Near the end of SKP1-like protein 11 from Nicotiana, a phenylalanine offers its broad, oily ring to any binder that can reach it. A 68-residue, three-helix minibinder started out against this ring and the neighbouring helices. All structures and binding effects here come from model predictions, and experiments might tell a different story.

Target sequence: MLTLTSSDGETFEVPRAVAFQSGTIRRICSGIEDAGTIPLINISSIILPELIQYLETSIADEWNAFKNFKAQLVNADLEKLKAFVRAATFLELPNLANAAAEAIKPMVNTDYEKSITQAFNF

Starting binder: MDAEELLEEVREAIEEMKERGASPSEIYYEIQEFLLDLFDEIDEDDPEALYVLAEMAVQARKFEEANQ

Predicted structure:
């Protein structure tokens, strides 16, 4: 079991196998032999339970966990979407970052996708 | 910082990493750190800037996977 501590000080107990779906958490734990408590400085308790639920259900069925997570974003306000994008980026969960981007896209008037893809073009 | 400024900042960061010979994996991880810093630079009510950040995180991973 690992203890995940939100940025606002709430604690959550999570099985190691569930938490290790995040590359960031794996790297933190590999650097500290007795790491039992992981401070998540970029993730508030407003969204951390939903992220944990995604990770727990993703063990059995990632596609269904993704669909359920995405459904939670349908009515999310911009503050919550920002918190999810930041958390997904920190935890290295690009599917969640993509789900948040899709939820934000209807609010955007300019098509940025080509410019963004070109920034990575070598 | 607005969406176009974000695009330019990230594009310049990527170009600098290319110039010093950074690998795709190094670019991915450095971009992730850079994006995390930029979350404090955007207005909370700016969906276009937030979309750029989110899509940059998505595309950085796709770039890293395509070049492994």
């Amino acid at each position: 079991m690992l203890t995940l501590t939100s940025s606002d000080g709430e604690t959550f107990e999570v099985p190691r196998a569930v938490a290790f779906q995040s590359g960031t958490i794996r790297r933190i734990c590999s650097g500290i032999e007795d790491a039992g408590t992981i401070p998540l400085i970029n993730i508030s308790s407003i969204i951390l339970p939903e992220l944990i639920q995604y990770l727990e259900t993703s063990i059995a069925d990632e596609w269904n966990a993704f669909k359920n997570f995405k459904a939670q974003l349908v009515n999310a306000d911009l503050e919550k979407l920002k918190a999810f994008v930041r958390a997904a980026t920190f935890l290295e969960l690009p599917n969640l970052a993509n789900a948040a981007a899709e939820a934000i896209k209807p609010m955007v008037n300019t098509d940025y996708e080509k410019s963004i893809t070109q920034a990575f073009n070598f | 910082m607005d969406a176009e400024e974000l695009l330019e900042e990230v594009r310049e960061a990527i170009e600098e990493m290319k110039e010093r010979g950074a690998s795709p994996s190094e670019i991915y991880y450095e971009i992730q750190e850079f994006l995390l810093d930029l979350f404090d630079e955007i207005d909370e009510d700016d969906p276009e800037a937030l979309y750029v950040l989110a899509e940059m995180a998505v595309q950085a991973r796709k770039f890293e996977e395509a070049n492994q």

A script chose the mutations, all in the binder. Each design was built on, and compared with, the best so far: the working design.

## Design 1: Leu50 and Glu55

The first design combined p.Leu50Ile and p.Glu55Lys in helix 3. Leu50 had nestled among target Leu78, Leu81, Lys82, Val85 and Ile104, while Glu55 touched target Ile116. Predicted affinity increased, and this became the working design.

Ile50 lost Leu81 and Val85, but Lys55 gained a salt bridge to target Glu102 and a hydrogen bond to Asn98. Putting a positive charge near that acid plausibly helped, though neither mutation was tested alone.

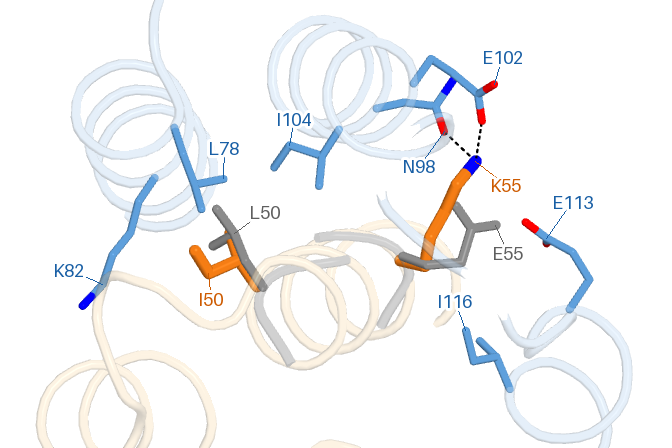
p.Leu50Ile and p.Glu55Lys by target Leu78, Asn98 and Glu102, with old side chains gray, new ones orange and target residues blue. Throughout, dashed lines are the polar contacts of just the one model drawn; the text counts only contacts that most of the models share.

## Design 2: Met56

In helix 3, p.Met56Val shortened a side chain touching target Ile116, Ala119 and Phe120. Predicted affinity hardly moved. Valine gave up only Ala119, suggesting that covering the larger hydrophobic residues was enough.

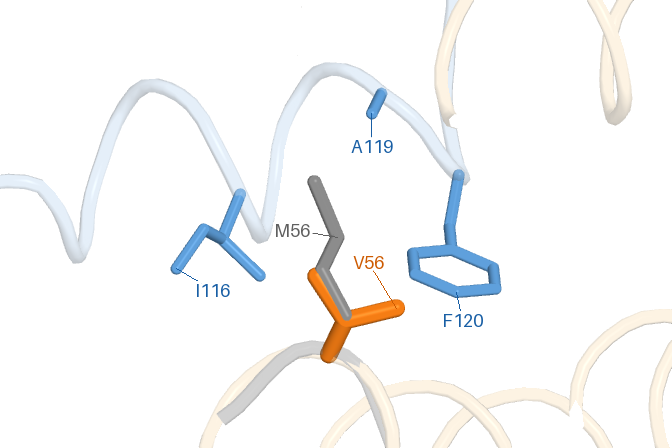
p.Met56Val beside target Ile116, Ala119 and Phe120.

## Design 3: Ala54

Next, p.Ala54Phe put a ring where a helix 3 methyl group met target Val85 and Ala101. The result was a large predicted loss. Phe54 additionally reached target Ala97 and Asn98, but binder Lys55 lost its salt bridge and hydrogen bond. The ring probably crowded a closely fitting spot.

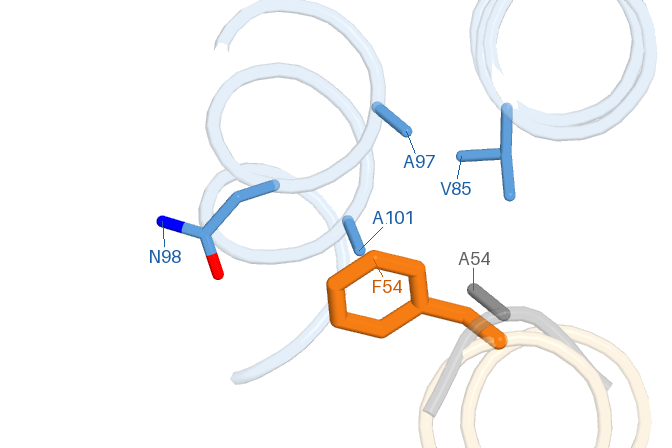
p.Ala54Phe among target Val85, Ala97, Asn98 and Ala101.

## Design 4: Ile31 and Phe39

Helix 2 received p.Ile31Val and p.Phe39Tyr. Ile31 had grazed target Phe120, and Phe39 lay against target Lys82, Val85 and Arg86. The modelled interaction stayed about as strong. Val31 settled against Phe120, while Tyr39 kept the ring's partners and formed a backbone hydrogen bond with Lys82. Both swaps apparently preserved the essential packing.

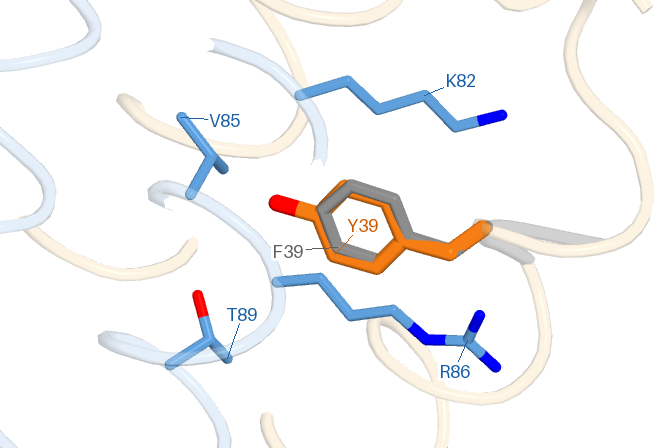
p.Phe39Tyr against target Lys82, Val85 and Arg86.

## Design 5: Glu4 and Phe39

This design paired p.Glu4Lys, at a helix 1 residue brushing target Tyr112, with p.Phe39Lys, at the ring covering target Lys82, Val85 and Arg86. Predicted affinity fell sharply.

Lys4 had no lasting contact, and Lys39 only skimmed target Asn42. Losing the ring while placing a positive charge near a basic patch seems the likelier cause, although the mutations were not separated.

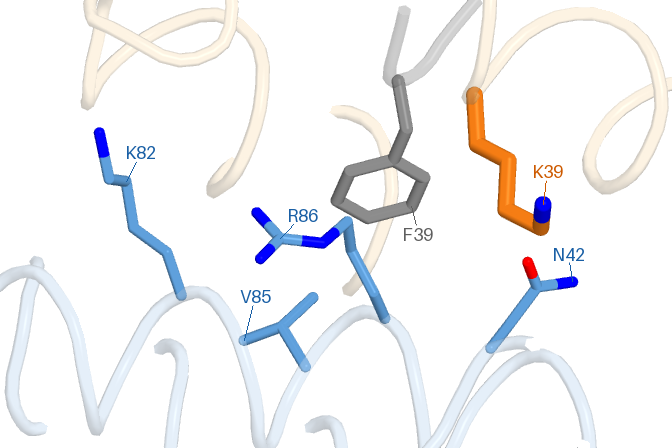
p.Phe39Lys with target Asn42, Lys82, Val85 and Arg86.

## Design 6: Glu15 and Tyr51

Here p.Glu15Asp in helix 1 accompanied p.Tyr51Phe in helix 3. Glu15 had touched target Phe122; Tyr51 rested on target Ala101, Lys105 and Val108 and hydrogen-bonded to Glu113. Predicted binding was essentially unchanged. Asp15 let go of the target, and Phe51 kept the packing without the hydrogen bond, so the ring seemed more important than its hydroxyl.

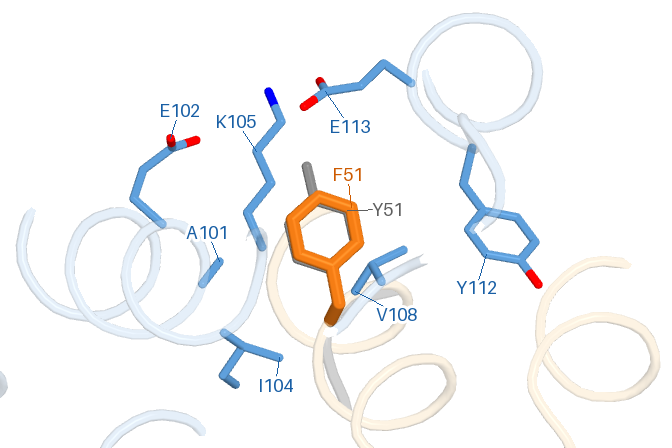
p.Tyr51Phe near target Ala101, Lys105, Val108 and Glu113.

## Design 7: Glu15 and Gln59

With p.Glu15Arg came p.Gln59Leu in helix 3. Glu15 had leaned on target Phe122, and Gln59 on target Ile116, Thr117 and Phe120. The modelled interaction got weaker. Leu59 kept the same neighbours, while Arg15 made no stable contact. Since Asp15 had also left Phe122 without apparent cost, the contacts do not explain this loss.

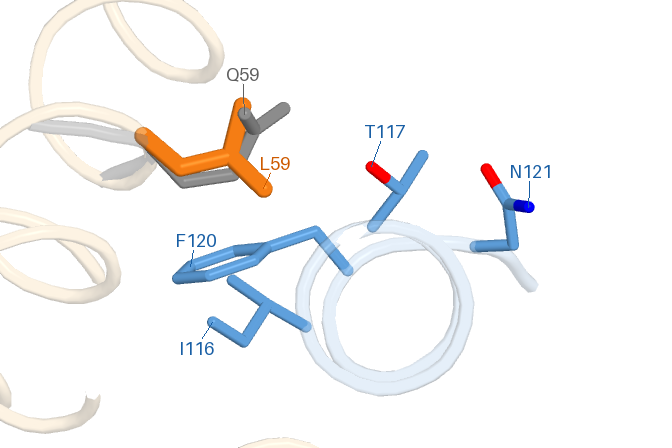
p.Gln59Leu beside target Ile116, Thr117 and Phe120.

## Design 8: Arg11

In helix 1, p.Arg11Tyr replaced a residue resting on target Ala119. There was no clear predicted gain or loss. Tyr11 kept that contact and hydrogen-bonded to the backbone of target Ser115, but binder Lys18 lost its bond to the target Phe120 backbone, perhaps offsetting the benefit.

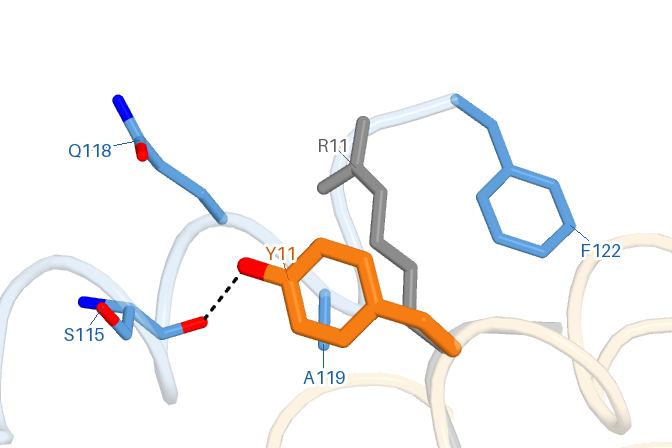
p.Arg11Tyr near target Ser115, Ala119 and Phe122.

## Design 9: Ala3 and Asp45

The mutations p.Ala3Tyr and p.Asp45His altered a helix 1 residue touching target Tyr112 and a loop residue grazing target Leu78. Predicted affinity held steady. Neither replacement found a new partner, as might be expected at the interface's edge.

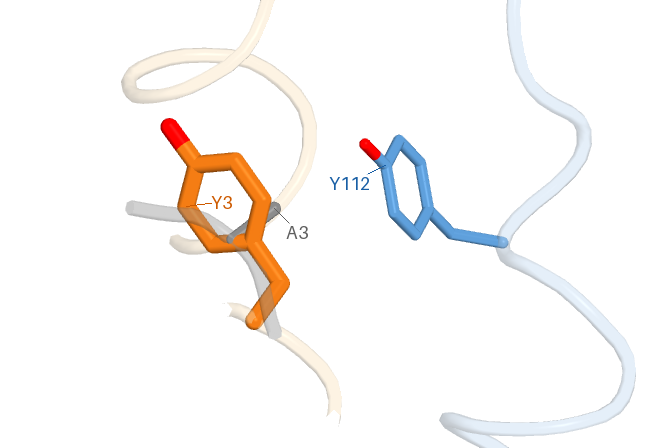
p.Ala3Tyr by target Tyr112, with the old binder laid onto the new pose.

## Design 10: Glu48

Early in helix 3, p.Glu48Asp shortened an acid that contacted target Val108 and hydrogen-bonded to Tyr112 and the Asn109 backbone. This made little difference to predicted binding. Asp48 retained Val108 and the Tyr112 bond, so the link to Asn109 looked dispensable.

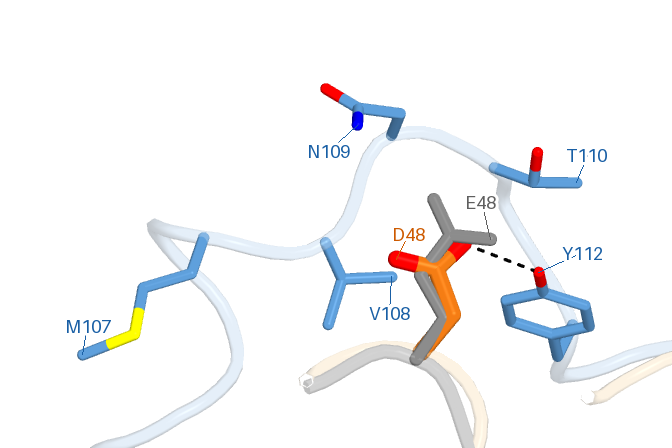
p.Glu48Asp beside target Val108, Asn109 and Tyr112.

## Design 11: Val58

Further along helix 3, p.Val58Asn made a polar residue of one lying against target Ala97 and Asn98. Predicted affinity decreased. Asn58 touched only Asn98 and formed no hydrogen bond to the target, probably surrendering hydrophobic contact for nothing in return.

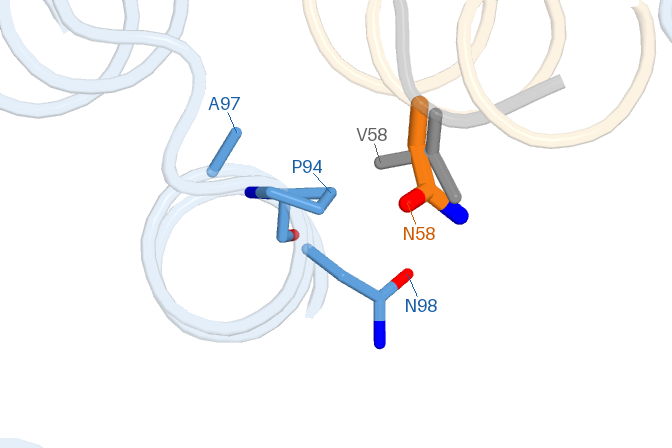
p.Val58Asn near target Pro94, Ala97 and Asn98.

## Design 12: Glu15 and Leu36

This design joined p.Glu15Gln, at the contact with target Phe122, to p.Leu36Tyr, where helix 2 met target Thr89 and Phe90. The modelled interaction became much weaker.

Gln15 lost its contact. Tyr36 kept Phe90 but left Thr89, reaching target Arg86 and hydrogen-bonding to target Asn42, while binder Tyr29 lost its bond to target Arg27. The bulkier ring may have disturbed the fit of helix 2, though it was never tested alone.

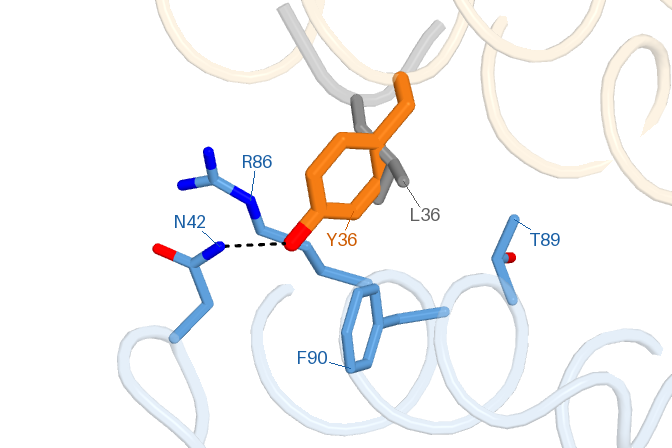
p.Leu36Tyr among target Asn42, Arg86, Thr89 and Phe90.

## Design 13: Gln32

Also in helix 2, p.Gln32Lys changed a residue that only brushed target Thr89. A predicted gain followed, making this the new working design.

Lys32 lay along target Thr89 and Phe90, hydrogen-bonded to target Thr24 and the Phe90 backbone, and formed a salt bridge with Glu92. Binder Arg61 paired with Glu92 too. This network apparently outweighed any repulsion from nearby target Arg27.

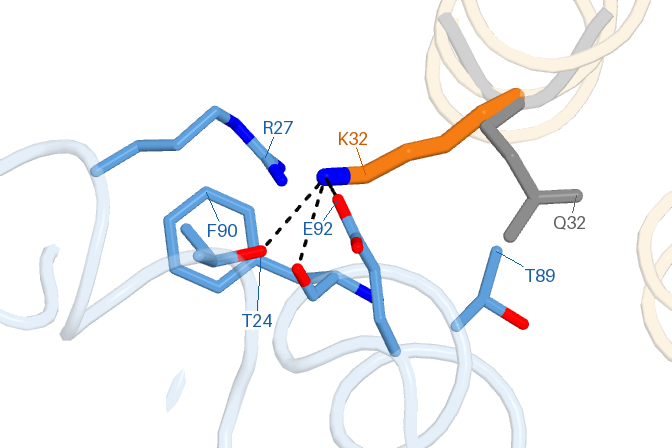
p.Gln32Lys with target Thr24, Arg27, Phe90 and Glu92.

## Design 14: Ala57

In helix 3, p.Ala57Ser added a hydroxyl to a residue touching target Thr89. Predicted affinity stayed level. Ser57 hydrogen-bonded to Thr89, but that may merely have repaid the cost of taking the hydroxyl out of water.

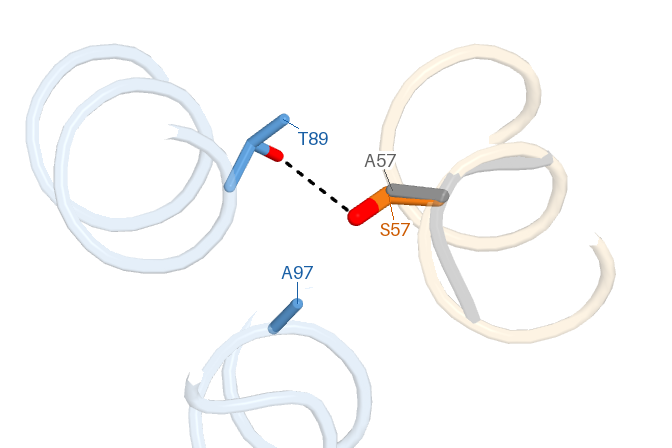
p.Ala57Ser beside target Thr89 and Ala97.

## Design 15: Ile14 and Asp46

Next came p.Ile14Leu, where helix 1 met target Ala119 and Phe120, and p.Asp46Asn, at a loop residue skimming target Leu78. The modelled interaction was much as before. Asn46 remained peripheral. Leu14 added target Phe122, but neighbouring helix 1 contacts fell away, possibly cancelling the benefit.

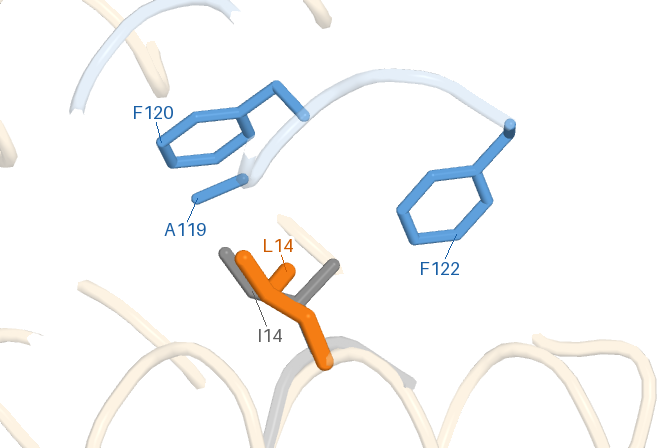
p.Ile14Leu against target Ala119, Phe120 and Phe122.

## Design 16: Ile14 and Phe63

Here p.Ile14Met was combined with p.Phe63Trp in helix 3. Ile14 had touched target Ala119 and Phe120, and Phe63 target Phe120 and Phe122. The modelled interaction got stronger, and both mutations entered the working design.

Met14 spanned both phenylalanines. Trp63 left Phe122 but stayed on Phe120 and hydrogen-bonded to its backbone, while binder Val10 and Ile31 closed in on that ring. A snugger enclosure of Phe120 could explain the gain, which belongs to the pair.

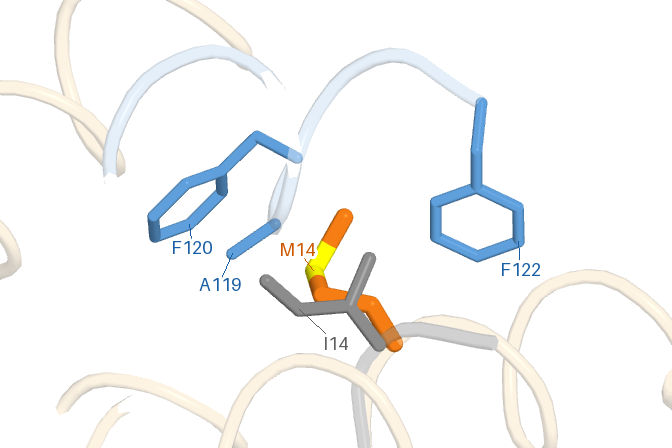
p.Ile14Met beside target Ala119, Phe120 and Phe122.

## Design 17: Glu48

With p.Glu48Arg, the charge was reversed at the helix 3 residue that touched target Val108 and hydrogen-bonded to Asn109 and Tyr112. This brought a predicted loss. Arg48 merely rested against Tyr112. Unlike glutamate or aspartate, arginine is a poor hydrogen-bond acceptor, which probably mattered here.

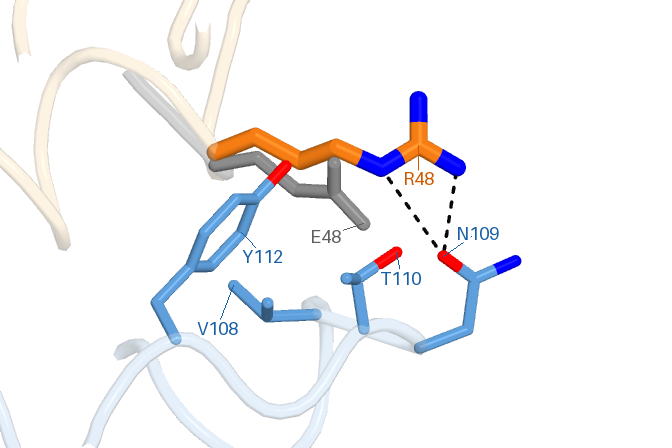
p.Glu48Arg near target Val108, Asn109 and Tyr112.

## What the target wants

Design 16 was the best overall, carrying p.Ile14Met, p.Gln32Lys, p.Leu50Ile, p.Glu55Lys and p.Phe63Trp. Its interface was modelled with confidence, and its predicted gain over the start was large.

Final binder: MDAEELLEEVREAMEEMKERGASPSEIYYEIKEFLLDLFDEIDEDDPEAIYVLAKMAVQARKWEEANQ

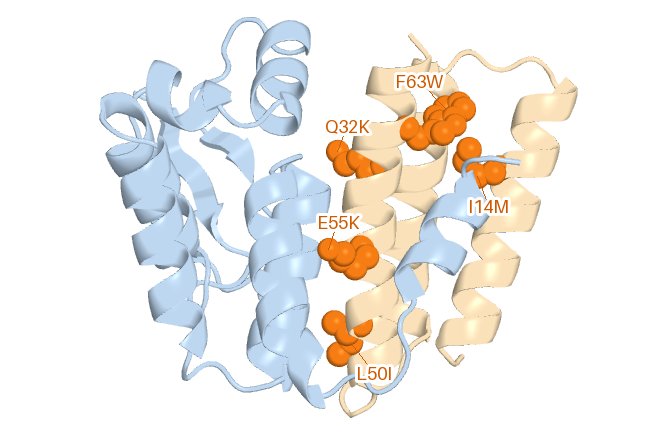
The final complex, with the target pale blue, the binder pale orange and side chains that differ from the start as orange spheres.

The predictions favor hydrophobic cover for target Phe120 and Phe122, best supplied here by binder Met14 and Trp63 together, with methionine or valine at position 56. They also favor lysines within reach of the target's acids: binder position 32 for Glu92 and, less certainly, 55 for Glu102.

Elsewhere on the binder, they favor an acid at 48 facing target Tyr112, aromatic rings at 39 and 51, a small residue at 54 and aliphatic side chains at 36, 50 and 58. They argue against a bulky ring at 54, asparagine at 58 and arginine at 48, and, on the evidence of paired mutations, tyrosine at 36 and lysine at 39. An extra hydrogen bond offered little predicted benefit by itself, and was best sought where the surrounding packing could stay intact.